# Minibinder design against a Bacillus phage integrase N-terminal domain

The target is a phage integrase N-terminal SAM-like domain-containing protein from Bacillus.

Target sequence: MNFKTWLKNEGKREQTIQVYVRSVRQFMEWLQISHERNWNPDEISAKVIHEWIHHMQTIEKVAKPTINKRIASLKVYWSYLIEQCISQPKNGSFQS

Starting binder: ETLLEIARKFLDAAFALLASDGENRSEAKRAIYELAKEFYKYYEKNGDPEKYFRVFRLIISLV

Backbone model:
Amino acid sequence: MNFKTWLKNEGKREQTIQVYVRSVRQFMEWLQISHERNWNPDEISAKVIHEWIHHMQTIEKVAKPTINKRIASLKVYWSYLIEQCISQPKNGSFQS
Amino acid sequence: ETLLEIARKFLDAAFALLASDGENRSEAKRAIYELAKEFYKYYEKNGDPEKYFRVFRLIISLV
Repeated sequence: MNFKTWLKNEGKREQTIQVYVRSVRQFMEWLQISHERNWNPDEISAKVIHEWIHHMQTIEKVAKPTINKRIASLKVYWSYLIEQCISQPKNGSFQS
Repeated sequence: ETLLEIARKFLDAAFALLASDGENRSEAKRAIYELAKEFYKYYEKNGDPEKYFRVFRLIISLV
């Protein structure tokens, strides 16, 4: 189940869903540009997230409340990833 | 469900640590240590190391 569908099943309103999906996309796009590689979620560290916060503060000039909302969106995305891990069948979940 | 509840608390603590300014870092670190111990107890009790390990990896990288 993808993140957007999961948010709908969680009963989130469309505006809220759009904010979460956009914030996660902005983070993933920043990762691609800044670090020039594909990232698994379990490779993303607090240091990387702090680098993104710094970029938003200094380059994009994003207001702190907006930055906080974007970080909260990442937490919601990690909640989704955790639920996907827990819901997967034991030995049927791996793909090469 | 017990694993999901523990994992959510662990995630909350990890993001609190990420956002901490130093006054709350000691408390956040202590909370993370206690939650890691609860995670290990869940593994011992349920015997499903794959789910435990995958969930733990997602959260511990943020600490």

All structures and binding outcomes here are computed predictions, not measurements.

## Round 1: L58P + S61A

In the binder's third helix, L58 rests against target P41, D42, L81 and I82 and hydrogen-bonds to W78 through backbone, while S61 hydrogen-bonds to the target's I44 backbone. The pair is predicted to be harmless but no gain, so the starting binder remains the working design. P58 only grazes the target. A61 forms a backbone hydrogen bond with target A46 and binder L62 reaches target I49, which may compensate.

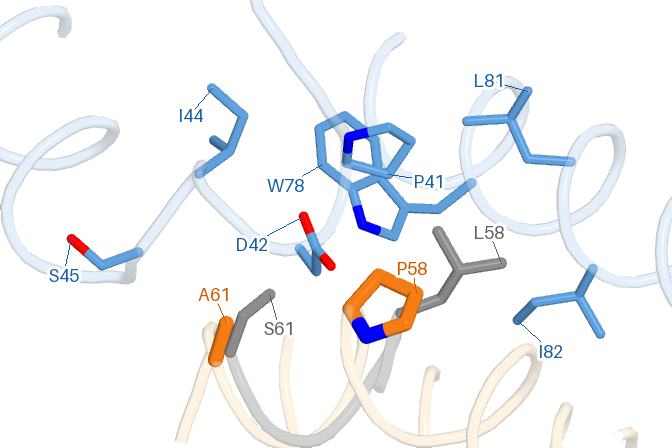
L58P + S61A near target P41, D42, I44 and W78, with old side chains gray, new ones orange and target residues blue. These views use one predicted model apiece and draw its polar contacts as dashes; the description keeps to bonds found in a majority of the models.

## Round 2: K29M + K51R

Binder K29, in the second helix, has no lasting target contact; K51, in the third, lies against target I86 and hydrogen-bonds to its backbone. The variant ranks higher and becomes the working design. R51 keeps the same contacts and M29 adds none, so the interface does not explain the gain.

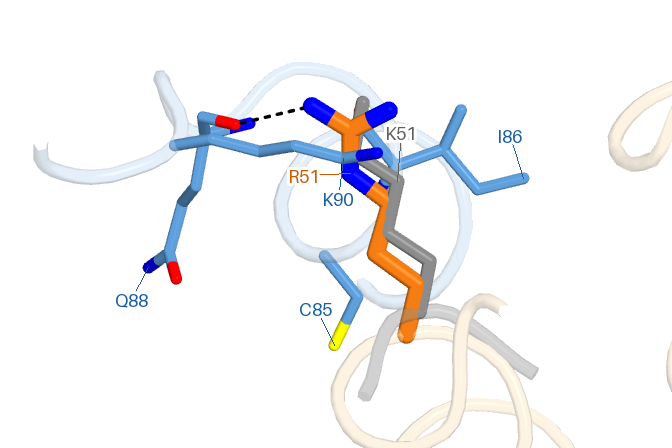
K51R beside target C85, I86 and Q88.

## Round 3: L18T + R51Q

L18, in the binder's first helix, sits against target A46, I49 and H50, and R51 meets target I86. These mutations are predicted to diminish binding sharply. Q51 preserves arginine's contacts, whereas T18 keeps a backbone hydrogen bond to H50 but no longer packs against it. The shorter, more polar threonine is the likelier cause, though it is not tested alone.

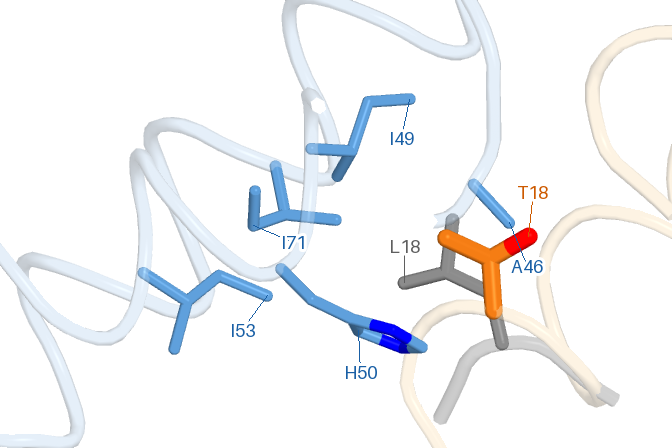
L18T near target A46, I49 and H50.

## Round 4: D12Q + L62F

Binder D12, in the first helix, forms a salt bridge with target K75, and L62, near the C-terminus, leans on target W78. The result is expected to be a much weaker binder. Q12 only brushes K75, while F62 touches W78 and also target I49. The lost charge pair or the bulkier ring could be responsible.

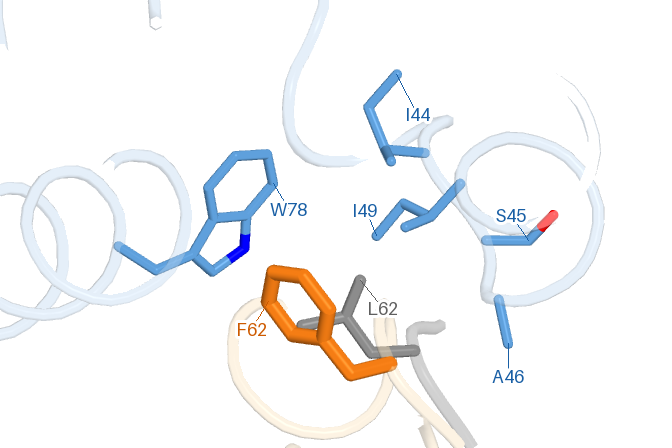
L62F near target I49 and W78.

## Round 5: D48G

D48 lies in a binder loop with no persistent target contact. Glycine here is predicted to boost binding and joins the working design. It makes no contact either, and binder R54 and L58 slip away from target C85 and I82, respectively. The contacts offer no explanation; glycine may simply suit the turn before the third helix.

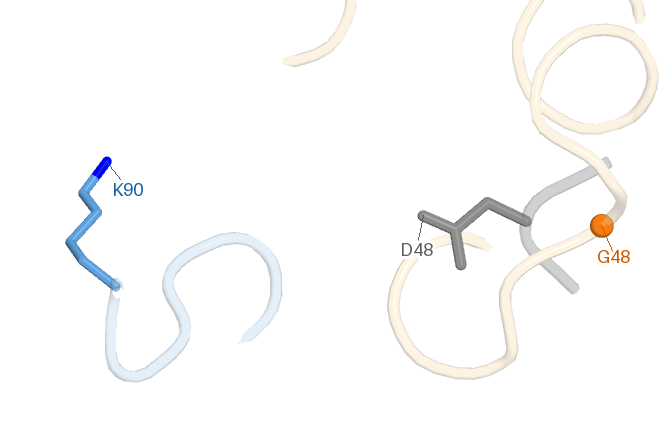
D48G with target K90.

## Round 6: L58A

Binder L58 now touches target P41, D42 and L81, with its backbone hydrogen bond to W78. The alanine variant ranks lower. A58 touches target D42 and F94, losing the other interactions. A methyl group probably fills this site less well, although the tolerated L58P + S61A pair suggests that leucine is not indispensable.

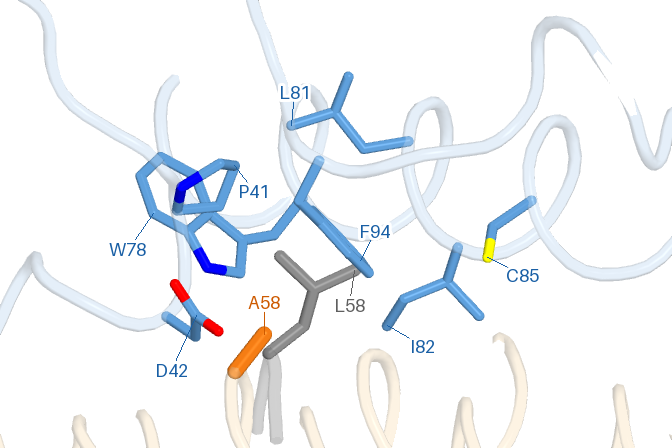
L58A among target P41, D42, W78, L81 and F94.

## Round 7: L4F + L58V

L4, early in the binder's first helix, contacts target E83 and I86, and L58 occupies the site by target P41 and L81. Together the mutations are predicted to be very harmful. F4 keeps leucine's partners, but the salt bridge from binder R8 to target E83 disappears. V58, like alanine, reaches only target D42 and F94. Binder L18 and S61 also lose hydrogen bonds, suggesting a shift across the interface.

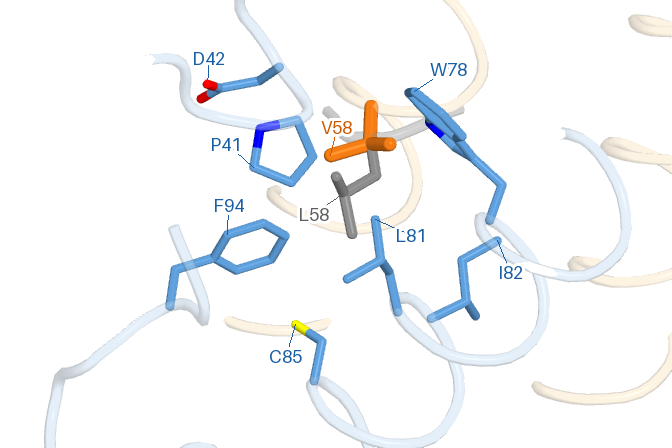
L58V among target P41, D42, L81 and F94.

## Round 8: E1M

The binder's first residue just skims target I86. With methionine, the design ranks about level, and the mutation is not kept. M1 makes no stable contact, so this terminus appears to contribute little.

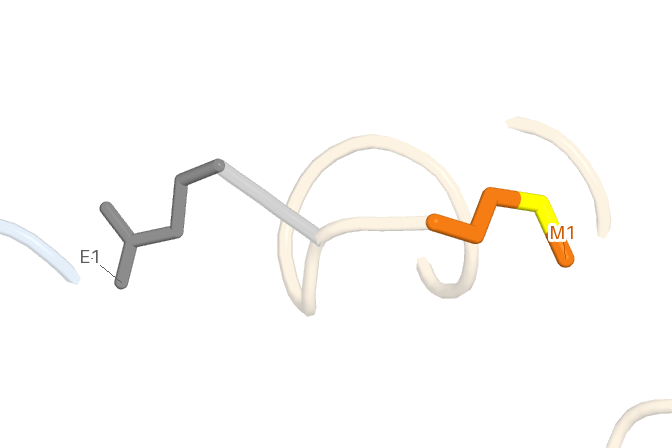
E1M with the old binder overlaid on the new pose and no target residue close enough to draw.

## Round 9: R51K + S61R

Binder R51 and S61 hydrogen-bond to the backbones of target I86 and I44, respectively. This variant is expected to be a weaker binder. K51 keeps its bond and adds target C85 and Q88, while R61 trades I44 for backbone bonds to target D42, E43 and A46. The new contacts do not account for the drop, which could partly reflect undoing K51R.

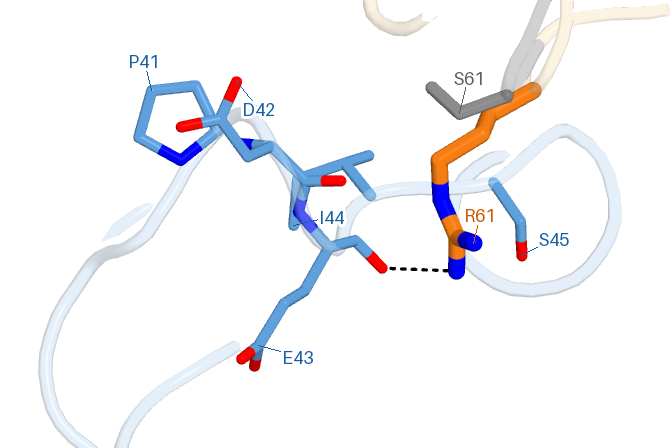
S61R beside target D42, E43 and I44.

## Round 10: L4W + L18S

Binder L4 lies against target E83 and I86, and L18 against target A46, I49 and H50. The pair ranks far lower. W4 spreads onto target S79 and I82, but the binder's R8 salt bridge to E83 is lost, as it is with F4. S18 retains only the backbone bond to H50. A crowding ring and lost nonpolar packing may both contribute.

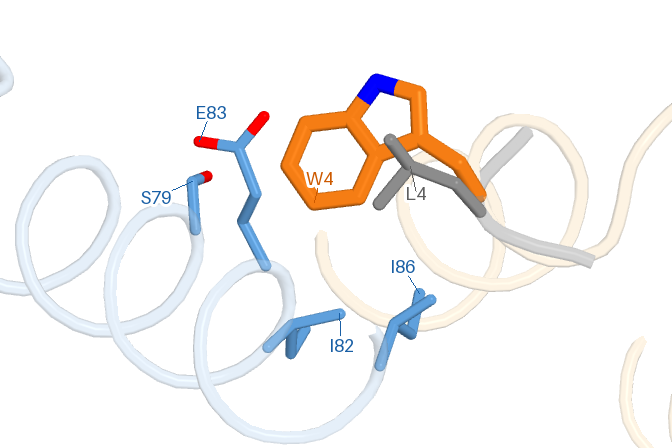
L4W against target S79, I82, E83 and I86.

## Round 11: A7L + L18K

In the binder's first helix, A7 lightly touches target I82 and L18 covers target A46, I49 and H50. Predicted binding falls steeply. The variant cannot be placed reliably, so its contacts are unknown. Lysine would bring charge to a largely nonpolar patch, and L7 may need more room than is available.

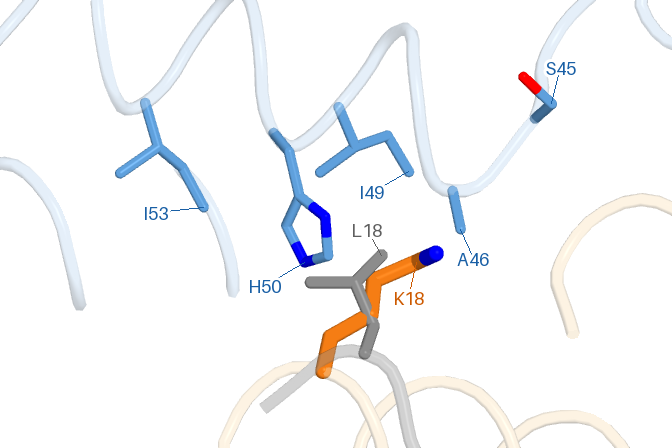
L18K near target A46, I49 and H50.

## Round 12: F15M + L62K

Binder F15, in the first helix, nestles against target I71, L74 and K75, while L62 meets target W78. The combination is predicted to be severely harmful, and its binding position is uncertain. Methionine lacks the ring's broad surface and lysine charges a hydrophobic contact; either could explain the loss.

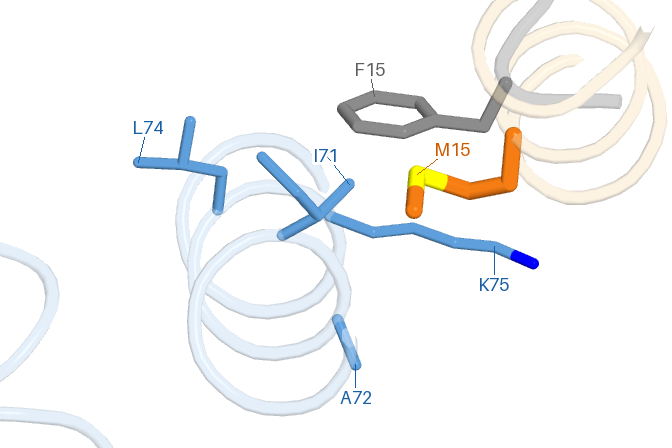
F15M near target I71, L74 and K75, with the variant overlaid on the earlier design's pose.

## Round 13: L11F + L62M

Binder L11, in the first helix, fits among target K75, W78, S79 and I82, and L62 also touches W78. The variant ranks much lower, with no dependable model of the complex. Both replacements are nonpolar, which suggests that shape matters at one or both sites.

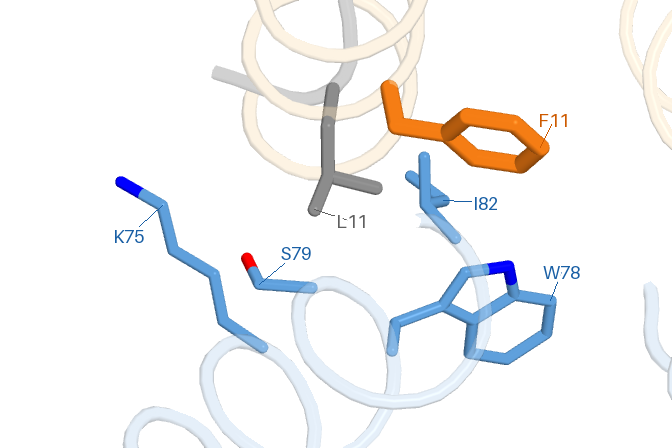
L11F among target K75, W78, S79 and I82.

## Round 14: D12N

Binder D12 pairs its charge with target K75. Asparagine is predicted to leave binding essentially unchanged and is not adopted. N12 hydrogen-bonds to K75, so a neutral polar partner seems sufficient. This casts more suspicion on L62F in round 4, although Q12 makes no such bond.

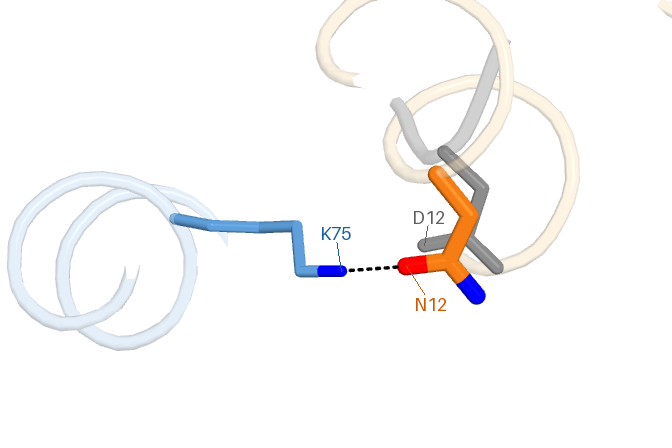
D12N facing target K75.

## Round 15: L58F + L62R

Binder L58 contacts target P41, D42 and L81, and L62 sits one helical turn away against target W78. A far weaker binder is expected, with no trustworthy placement on the target. The ring may overfill the site at 58, and arginine may be a poor substitute for leucine's nonpolar contact.

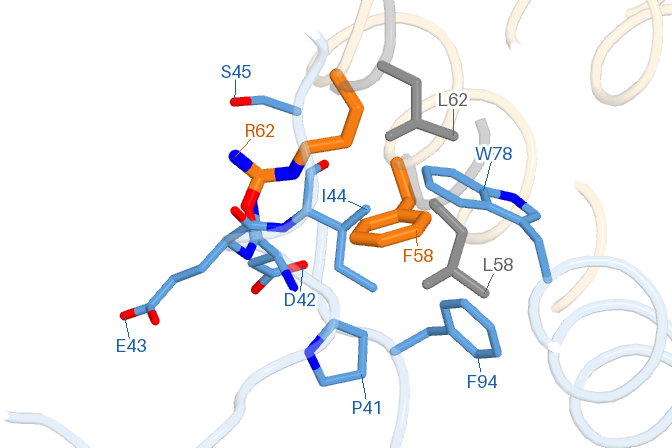
L58F + L62R near target P41, D42 and W78.

## Round 16: A19T + V55A

Binder A19, in the first helix, makes no regular target contact, while V55, in the third, touches target I82 and I86. The pair is predicted to be helpful, and both enter the working design. T19 grazes target I71, and A55 keeps only I86. Binder Y52 now reaches I86 and L58 regains I82. The smaller alanine may let its neighbors settle closer, but neither mutation is tested separately.

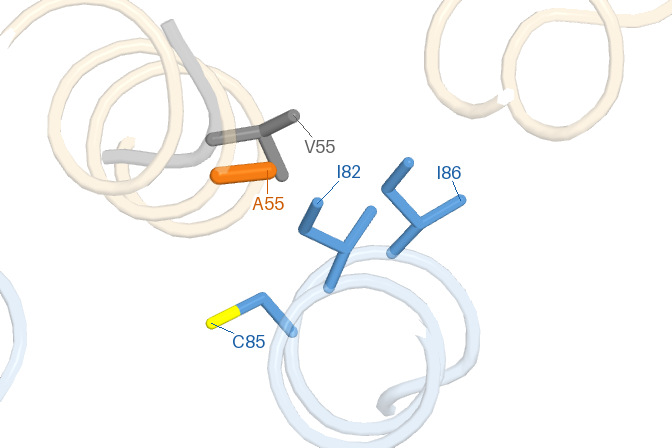
V55A beside target I82, C85 and I86.

## Round 17: P49N + S61R

Binder P49 is a loop residue without a steady partner, and S61 bonds to the target's I44 backbone. The design ranks lower. N49 makes no lasting contact, R61 switches to target E43 and A46, and binder L58 loses target I82. With round 9, this hints that arginine suits position 61 poorly, though losing the loop proline may also matter.

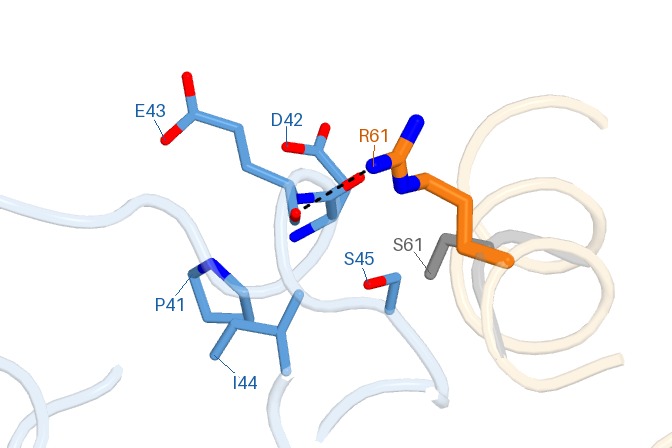
S61R near target E43, I44 and S45.

## Round 18: L58I + I59R

Binder L58 and I59 both touch target I82, and L58 also reaches P41, D42 and L81. The mutations are predicted to diminish binding greatly, leaving the binder's position unresolved. Arginine would put charge against a hydrophobic residue, and isoleucine's early branch may fit poorly, as valine's may in round 7.

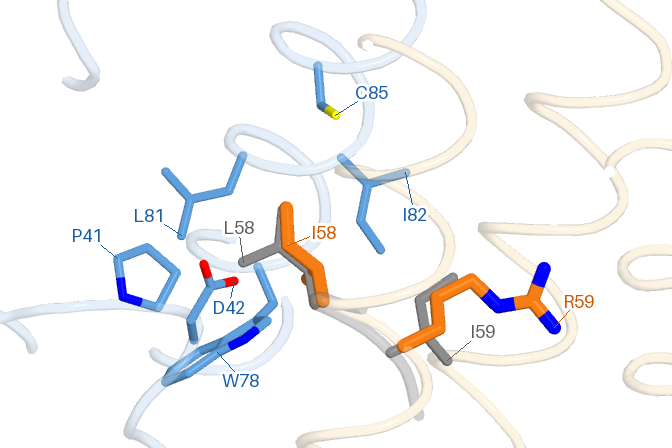
L58I + I59R near target W78, L81 and I82.

## Round 19: K37R + Y52Q

Binder K37, in the second helix, has no consistent target contact, and Y52, in the third, rests on target I86. The variant is expected to be a weaker binder and is set aside. R37 gains no partner. Q52 still touches I86 and adds a hydrogen bond to its backbone, but binder L58 loses target I82. The new bond may not make up for the aromatic surface.

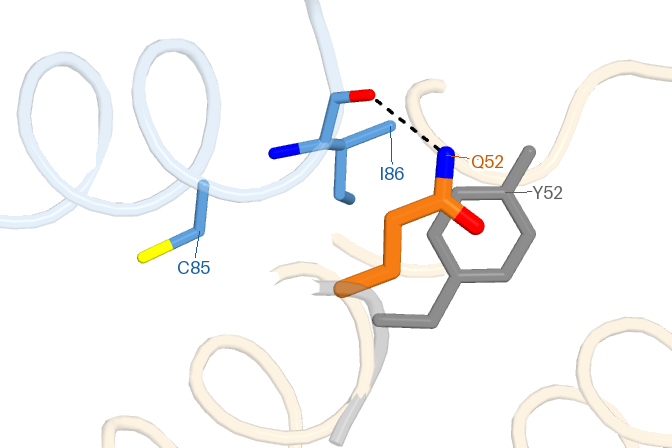
Y52Q beside target C85 and I86.

## Final design

The best design comes from round 16 and carries A19T + K29M + D48G + K51R + V55A. It ranks far higher than the starting binder, and its interface is predicted with confidence.

Final binder: ETLLEIARKFLDAAFALLTSDGENRSEAMRAIYELAKEFYKYYEKNGGPERYFRAFRLIISLV

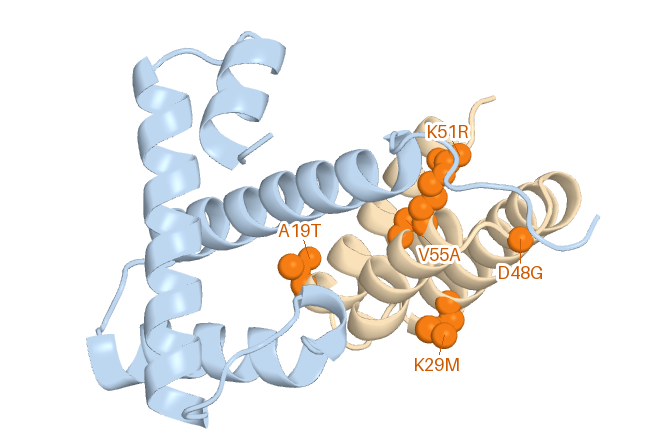
The final complex, with the target pale blue, the binder pale orange and side chains that differ from the start as orange spheres.

## What the target wants

The predictions favor nonpolar side chains on the binder's first and third helices. In the first, L11 sits by target W78 and I82, F15 by I71 and L74, and L18 by A46 and I49. In the third, L58 covers target P41, L81 and I82, I59 meets I82, and L62 meets W78. Around target I86, the favored arrangement has binder L3, aromatic Y52, small A55 and backbone-bonding R51.

Polar contacts border this core. Binder R8 pairs with target E83, R57 with D42, and S61 with the I44 backbone. Position 12 accepts aspartate or asparagine opposite target K75. Outside the interface, glycine is favored over aspartate at binder position 48.

The predictions argue against alanine at binder position 58 and, less directly because the mutations come in pairs, against rings at 4, polar residues at 18, arginine at 59 or 61, and replacing L11, F15 or L62. The gains come from the edges of the interface and beyond, with the core side chains left in place.